A nanobody against a flagellar and swarming motility protein

The surface that the nanobody covers on this flagellar and swarming motility protein is built from strands and their adjoining loops. It exposes tryptophans, other aromatic and aliphatic side chains, and several lysines and arginines.

Target sequence: MFIELTSRSNGRKIKVSKHAIGYMKDVGILEWKQEGLFKRGNWVEDKKDRFTKLNIFGQIVYVNETVEEIEKLIEGD

Starting nanobody: EVQLVESGGGLVQTGDSLRLSCAASGSITTYDVEAWFRQAPGKQRELVARVLYGDDISYADFAKVRFTISRDTAKQTVYLQMSSLRPEDTAVYYCAVVNDGREYWGQGTQVTVSS

Backbone model:
Amino acid sequence: MFIELTSRSNGRKIKVSKHAIGYMKDVGILEWKQEGLFKRGNWVEDKKDRFTKLNIFGQIVYVNETVEEIEKLIEGD
Amino acid sequence: EVQLVESGGGLVQTGDSLRLSCAASGSITTYDVEAWFRQAPGKQRELVARVLYGDDISYADFAKVRFTISRDTAKQTVYLQMSSLRPEDTAVYYCAVVNDGREYWGQGTQVTVSS
Repeated sequence: MFIELTSRSNGRKIKVSKHAIGYMKDVGILEWKQEGLFKRGNWVEDKKDRFTKLNIFGQIVYVNETVEEIEKLIEGD
Repeated sequence: EVQLVESGGGLVQTGDSLRLSCAASGSITTYDVEAWFRQAPGKQRELVARVLYGDDISYADFAKVRFTISRDTAKQTVYLQMSSLRPEDTAVYYCAVVNDGREYWGQGTQVTVSS
């Protein structure tokens, strides 16, 4: 069974076999933040734009649908 | 385990160009972040350029016009093309990647720009 997802990089639709998904992870925009003079910076995940990191047969793909949306598509037959 | 190896640094003159390379080891084909940082003597390490999620490129203000980050996914290599180099660009340049909250750093490559 295939589900249709939206590629984050170019906005195009992709069809993904539900059996090809190795894992899914909710992710957001990462920004480098420096918290003062001579402090080590770090990558901070911004919460305002969420999307999903998929592993498809060992390849990483980012899609606009949330993990919850993808789960509903998988369950929907 | 990701190992990063930078190369391409050296001693150059004001106005020269250099291309830095960062070769990544391992099986990961796309990282959450691919970035270049630099640290001059006595200064704080600073972000130069980065690619988020394979396609969202951003630069520090000092780098916007003169530097270009790019990637070759087949070679698992990230590049920093530097042009119109100035003495204030003298620093150790580090590449870094992030995957699933884990940061990996190279050991750095020295760039020295003489006047």

All structures and binding outcomes here come from computational prediction, and none has been measured experimentally. Residues are numbered sequentially along each chain, not by an antibody scheme. Each trial mutates the parent, the best nanobody so far, and is compared with it.

The first trial, Tyr53→Gly/Asp55→Asn/Asn99→Thr, ranks far lower, and no reliable complex emerges. In the parent, CDR2 residue Tyr53 lies against target Ile29, Phe51 and Tyr62 and hydrogen-bonds to the target backbone at Gly28. Binder Asp55 touches target Ser9, and Asn99 of CDR3 hydrogen-bonds to target Lys53. Losing the tyrosine ring is a plausible cause, but the three effects cannot be separated.

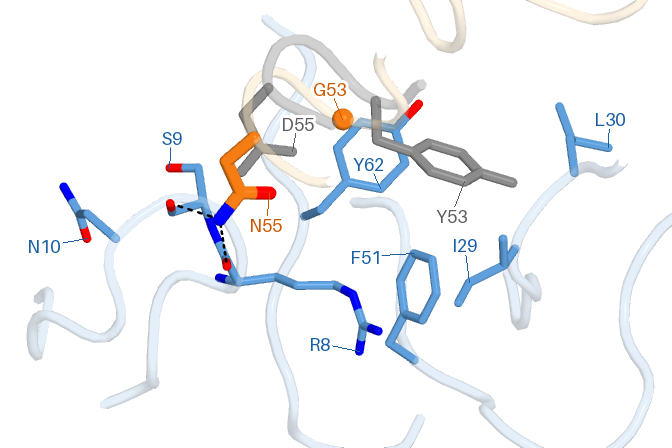
Tyr53→Gly/Asp55→Asn near target Ser9, Ile29, Phe51 and Tyr62, with old side chains gray, new ones orange and target residues blue. These views use one predicted model apiece and draw its polar contacts as dashes; the text goes by what most predictions agree on, which may be fewer bonds.

Leu52→Ile/Asp55→Gly/Glu103→Asp is computed to be neutral. In CDR2, residue 52 trades target Leu30 for Ile29, and Gly55 gives up target Ser9. In CDR3, the shorter Asp103 only grazes target Arg40 and Trp43, whereas glutamate rested on the tryptophan. A new contact between binder Thr30 and target Ile60 may offset these losses. The parent stays.

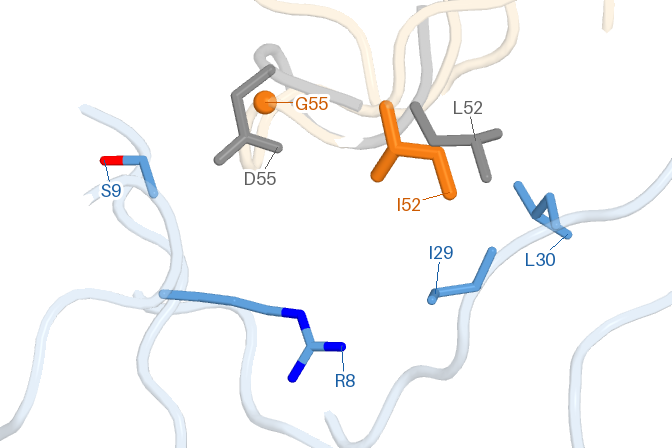
Leu52→Ile/Asp55→Gly beside target Arg8, Ser9, Ile29 and Leu30.

Val33→Ile, in CDR1, is predicted to diminish binding sharply. Valine sits against target Leu30 and Trp43, and with one more carbon the nanobody has no well-defined placement.

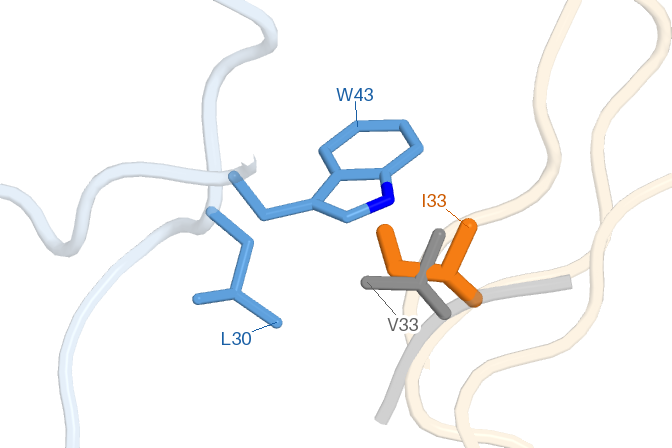
Val33→Ile beside target Leu30 and Trp43.

Val33→Leu is also expected to hurt badly, leaving the binding mode uncertain. Leucine branches farther from the backbone than isoleucine, so neither way of enlarging the aliphatic group seems to suit this spot.

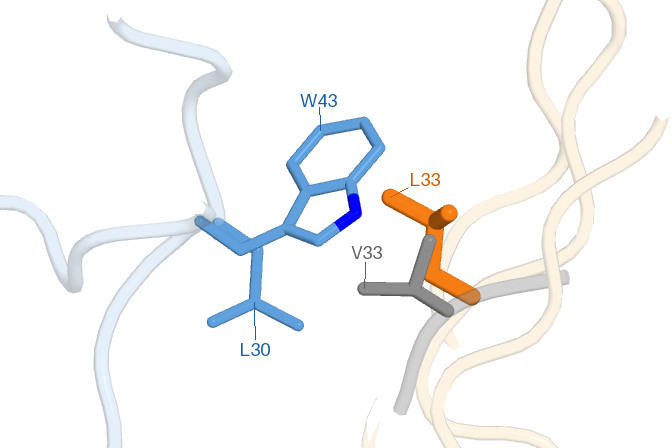
Val33→Leu beside target Leu30 and Trp43.

Val33→Tyr ranks higher and becomes the parent. Tyrosine keeps both target partners, Leu30 and Trp43. Around it, binder Asp32, Leu52 and Val98 gain contacts with target Lys53, Ile29 and Leu30 respectively, while binder Ala35 and Arg50 leave the tryptophan. Bulk alone cannot explain the earlier results, and a flat ring probably fits here better than a larger branched chain.

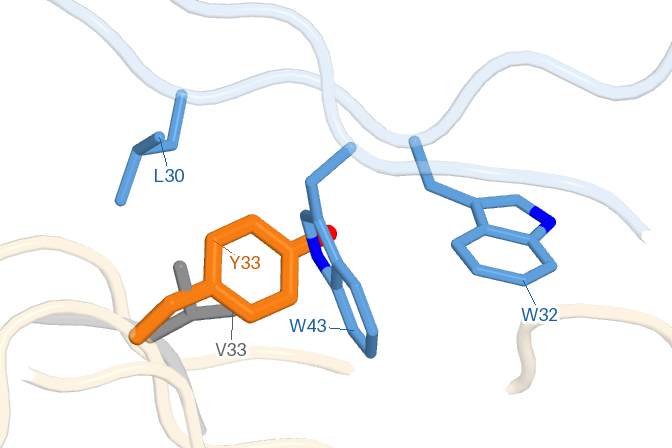
Val33→Tyr among target Leu30, Trp32 and Trp43.

Glu103→Gln is computed to be strongly unfavorable, with no dependable pose. In this parent, the glutamate lies on target Trp43 and forms a salt bridge with target Arg40. The amide preserves its shape but removes the charge, which may matter in this background.

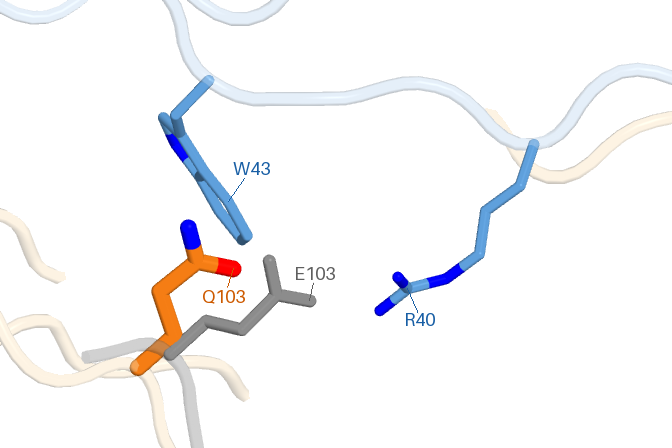
Glu103→Gln near target Arg40 and Trp43, with the variant laid onto the parent's pose.

Glu103→Asp likewise ranks far lower and yields no convincing complex. The charge remains, but the shorter chain may not span both target Arg40 and Trp43. The same mutation was tolerated in the second trial, so its effect appears to depend on context.

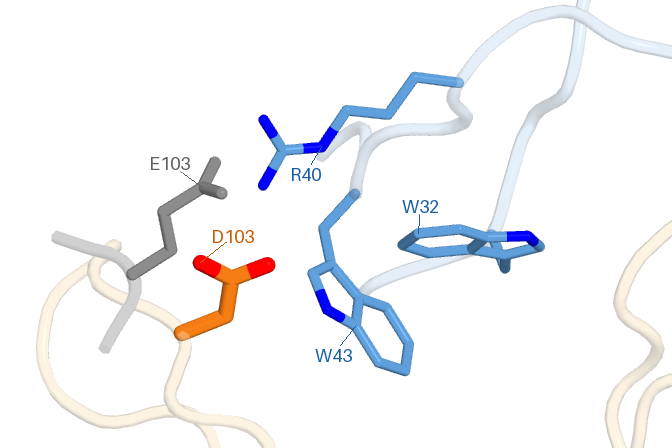
Glu103→Asp near target Trp32, Arg40 and Trp43.

Ala96→Leu, at the base of CDR3, is expected to give a much weaker binder, one without a settled position. The alanine methyl already meets target Trp43, and there is probably no room for three more carbons.

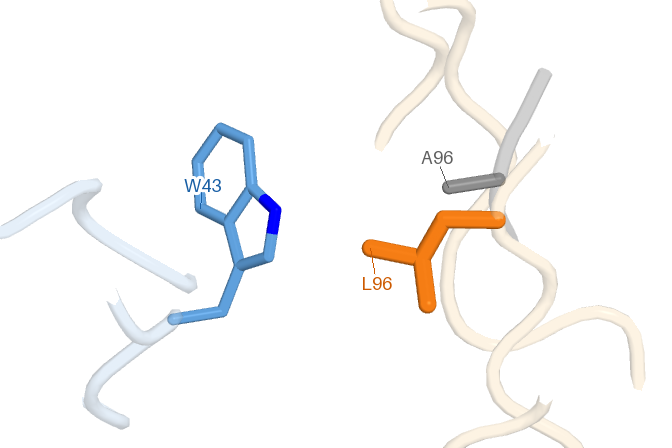
Ala96→Leu against target Trp43.

With Tyr53→Trp, predicted binding falls steeply and the docking becomes unreliable. The fused rings may be too broad for the space beside target Ile29, Phe51 and Tyr62, and the hydroxyl available for hydrogen bonding is gone.

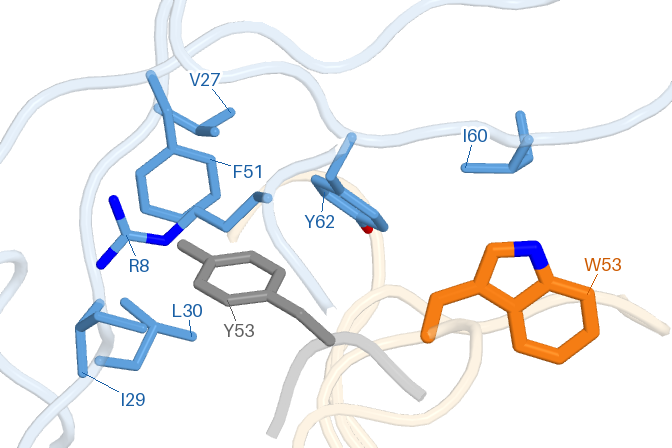
Tyr53→Trp among target Arg8, Ile29, Phe51 and Tyr62.

The CDR1 combination Ser27→Asn/Thr30→Tyr/Asp32→Glu is expected to hurt severely, and its placement is unresolved. Binder Ser27 and Thr30 only skim the target, but Asp32 forms a salt bridge with target Lys53 and a hydrogen bond with target Tyr62. A longer acid could disturb both, although crowding by the new tyrosine is also possible.

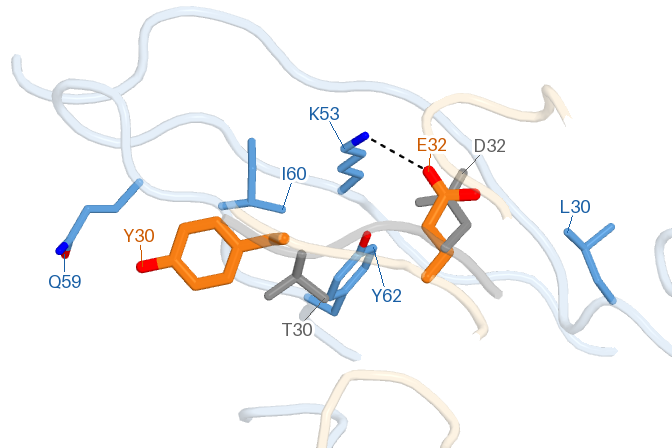
Asp32→Glu/Thr30→Tyr near target Lys53, Ile60 and Tyr62.

Thr30→Val/Asp55→Ser/Glu103→Gln is predicted to boost binding, and all three mutations are carried forward. Val30, like threonine, just brushes target Ile60 and Tyr62. Ser55 still touches target Ser9 but loses the aspartate's hydrogen bond. Gln103 stays on target Trp43 without the salt bridge, and framework Arg45 gains a backbone hydrogen bond to target Gln34. These contacts do not readily explain the gain. Since Glu103→Gln alone was strongly unfavorable, its companions appear to change its effect, and the salt bridge is not indispensable.

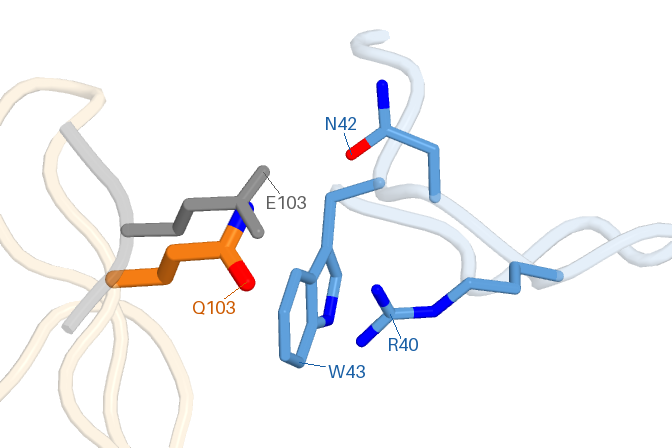
Glu103→Gln near target Arg40, Asn42 and Trp43.

Tyr33→Leu/Leu52→Val/Gln103→Glu ranks far below the new parent. Leu33 and Val52 keep their predecessors' target partners, and Glu103 restores the salt bridge to target Arg40. However, binder Arg45 loses its hydrogen bond, and binder Asp32 packs less against target Lys53. Leucine at 33 is a suspect, given its earlier result, but is not isolated here.

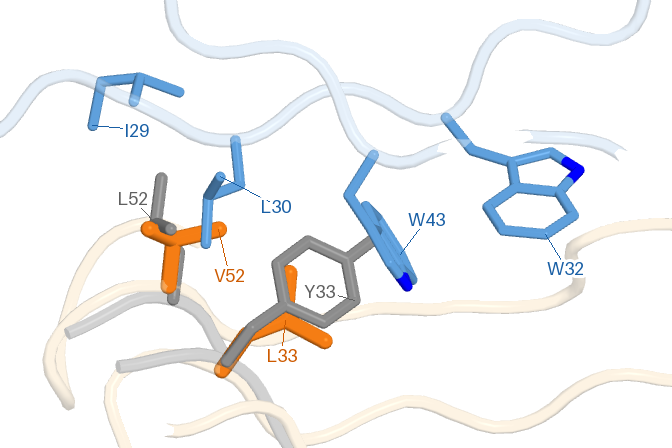
Tyr33→Leu/Leu52→Val beside target Ile29, Leu30, Trp32 and Trp43.

Val30→Phe is computed to be unfavorable. The ring makes fuller contact with target Ile60 and Tyr62, but binder Asp32 loses packing against target Lys53, and binder Tyr53 parts from target Val27 and Leu30. Extra contact at the rim seems to come at the expense of the more central fit.

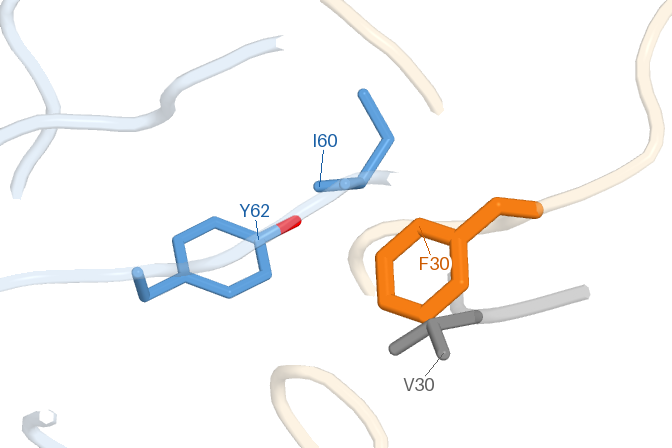
Val30→Phe against target Ile60 and Tyr62.

Tyr31→Leu/Tyr33→Phe/Asn99→Lys is expected to be a far weaker binder, and no trustworthy arrangement is found. Tyr31 had only a glancing contact with target Tyr62, and Phe33 keeps the ring but drops the hydroxyl. Lys99 replaces a hydrogen-bond partner of target Lys53 with a like charge. Repulsion is a reasonable inference, though any of the three could contribute.

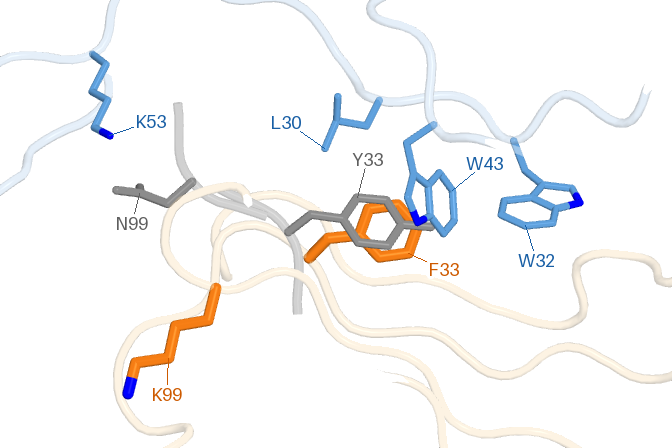
Tyr33→Phe/Asn99→Lys near target Leu30, Trp43 and Lys53.

Tyr53→Met is expected to help, and it enters the parent. Methionine retains target Phe51 and Tyr62 and contacts target Arg8 and Ile29. It gives up target Val27, Leu30 and the hydrogen bond to Gly28, while binder Leu52 and Ser55 also loosen their contacts. A flexible, nonpolar chain may conform to this patch better than either ring, and the hydrogen bond proves dispensable in the model.

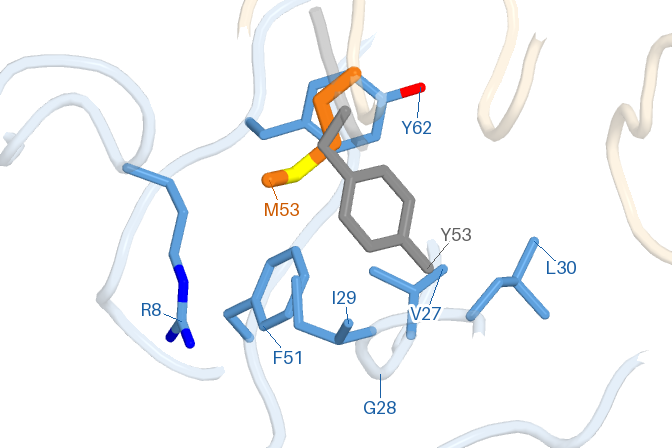
Tyr53→Met among target Arg8, Ile29, Phe51 and Tyr62.

Leu52→Phe ranks much lower. Leucine was only lightly in touch with target Ile29 and Leu30, whereas phenylalanine reaches target Arg8, Ile29, Phe51 and Tyr62, the patch that Met53 held. The nanobody shifts, and although Tyr33 finds new contacts, it leaves target Trp43. The salt bridge from binder Asp32 and the hydrogen bond from binder Arg45 also break, probably outweighing the gains.

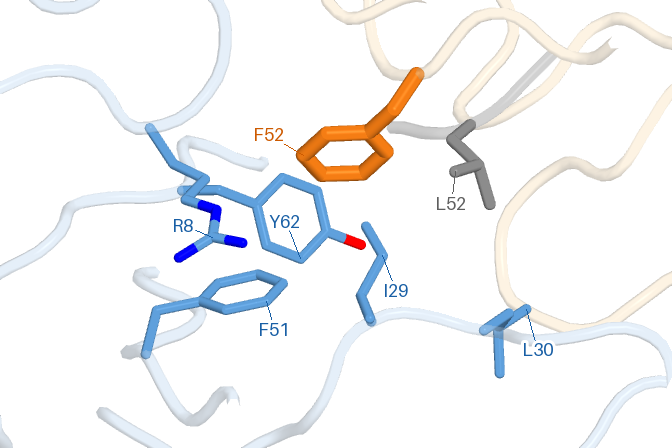
Leu52→Phe among target Arg8, Ile29, Phe51 and Tyr62.

The best design carries Thr30→Val/Val33→Tyr/Tyr53→Met/Asp55→Ser/Glu103→Gln. It ranks far higher than the starting nanobody, and its interface is predicted with confidence.

Final nanobody: EVQLVESGGGLVQTGDSLRLSCAASGSITVYDYEAWFRQAPGKQRELVARVLMGSDISYADFAKVRFTISRDTAKQTVYLQMSSLRPEDTAVYYCAVVNDGRQYWGQGTQVTVSS

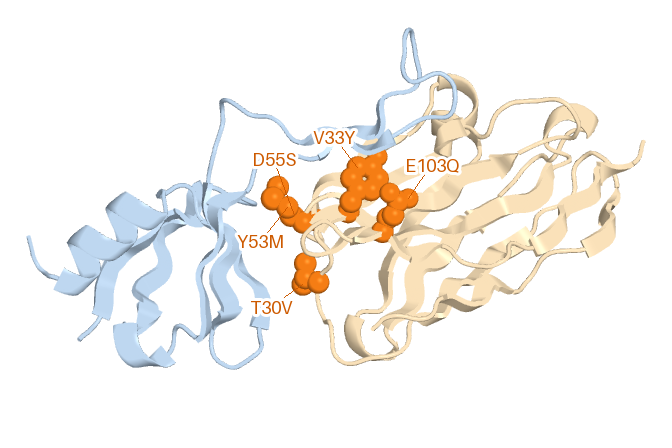
The final complex, with the target pale blue, the nanobody pale orange and side chains that differ from the start as orange spheres.

The predictions favor a binder that closely covers the target's Trp43, Trp32 and Leu30. Binder Tyr33 and Val98 span Leu30 and Trp43, a small Ala96 and Gln103 adjoin Trp43, and framework Phe37, Leu47 and Trp105 cover Trp32. The target patch around Ile29, Phe51 and Tyr62 is best served by flexible methionine at binder position 53. Target Lys25 and Lys53 are met by acidic or polar groups on binder Asp32, Asn99 and Asp100, while framework Gln44 and Arg45 add hydrogen bonds involving backbone atoms.

The predictions disfavor leucine or isoleucine at binder position 33, tryptophan at 53, and added bulk at 30, 52 or 96, even where it makes new contacts. A positive charge facing target Lys53 is suspect, though it was never tried alone. Position 103 is best judged in context, since glutamine there is favored only together with Val30 and Ser55.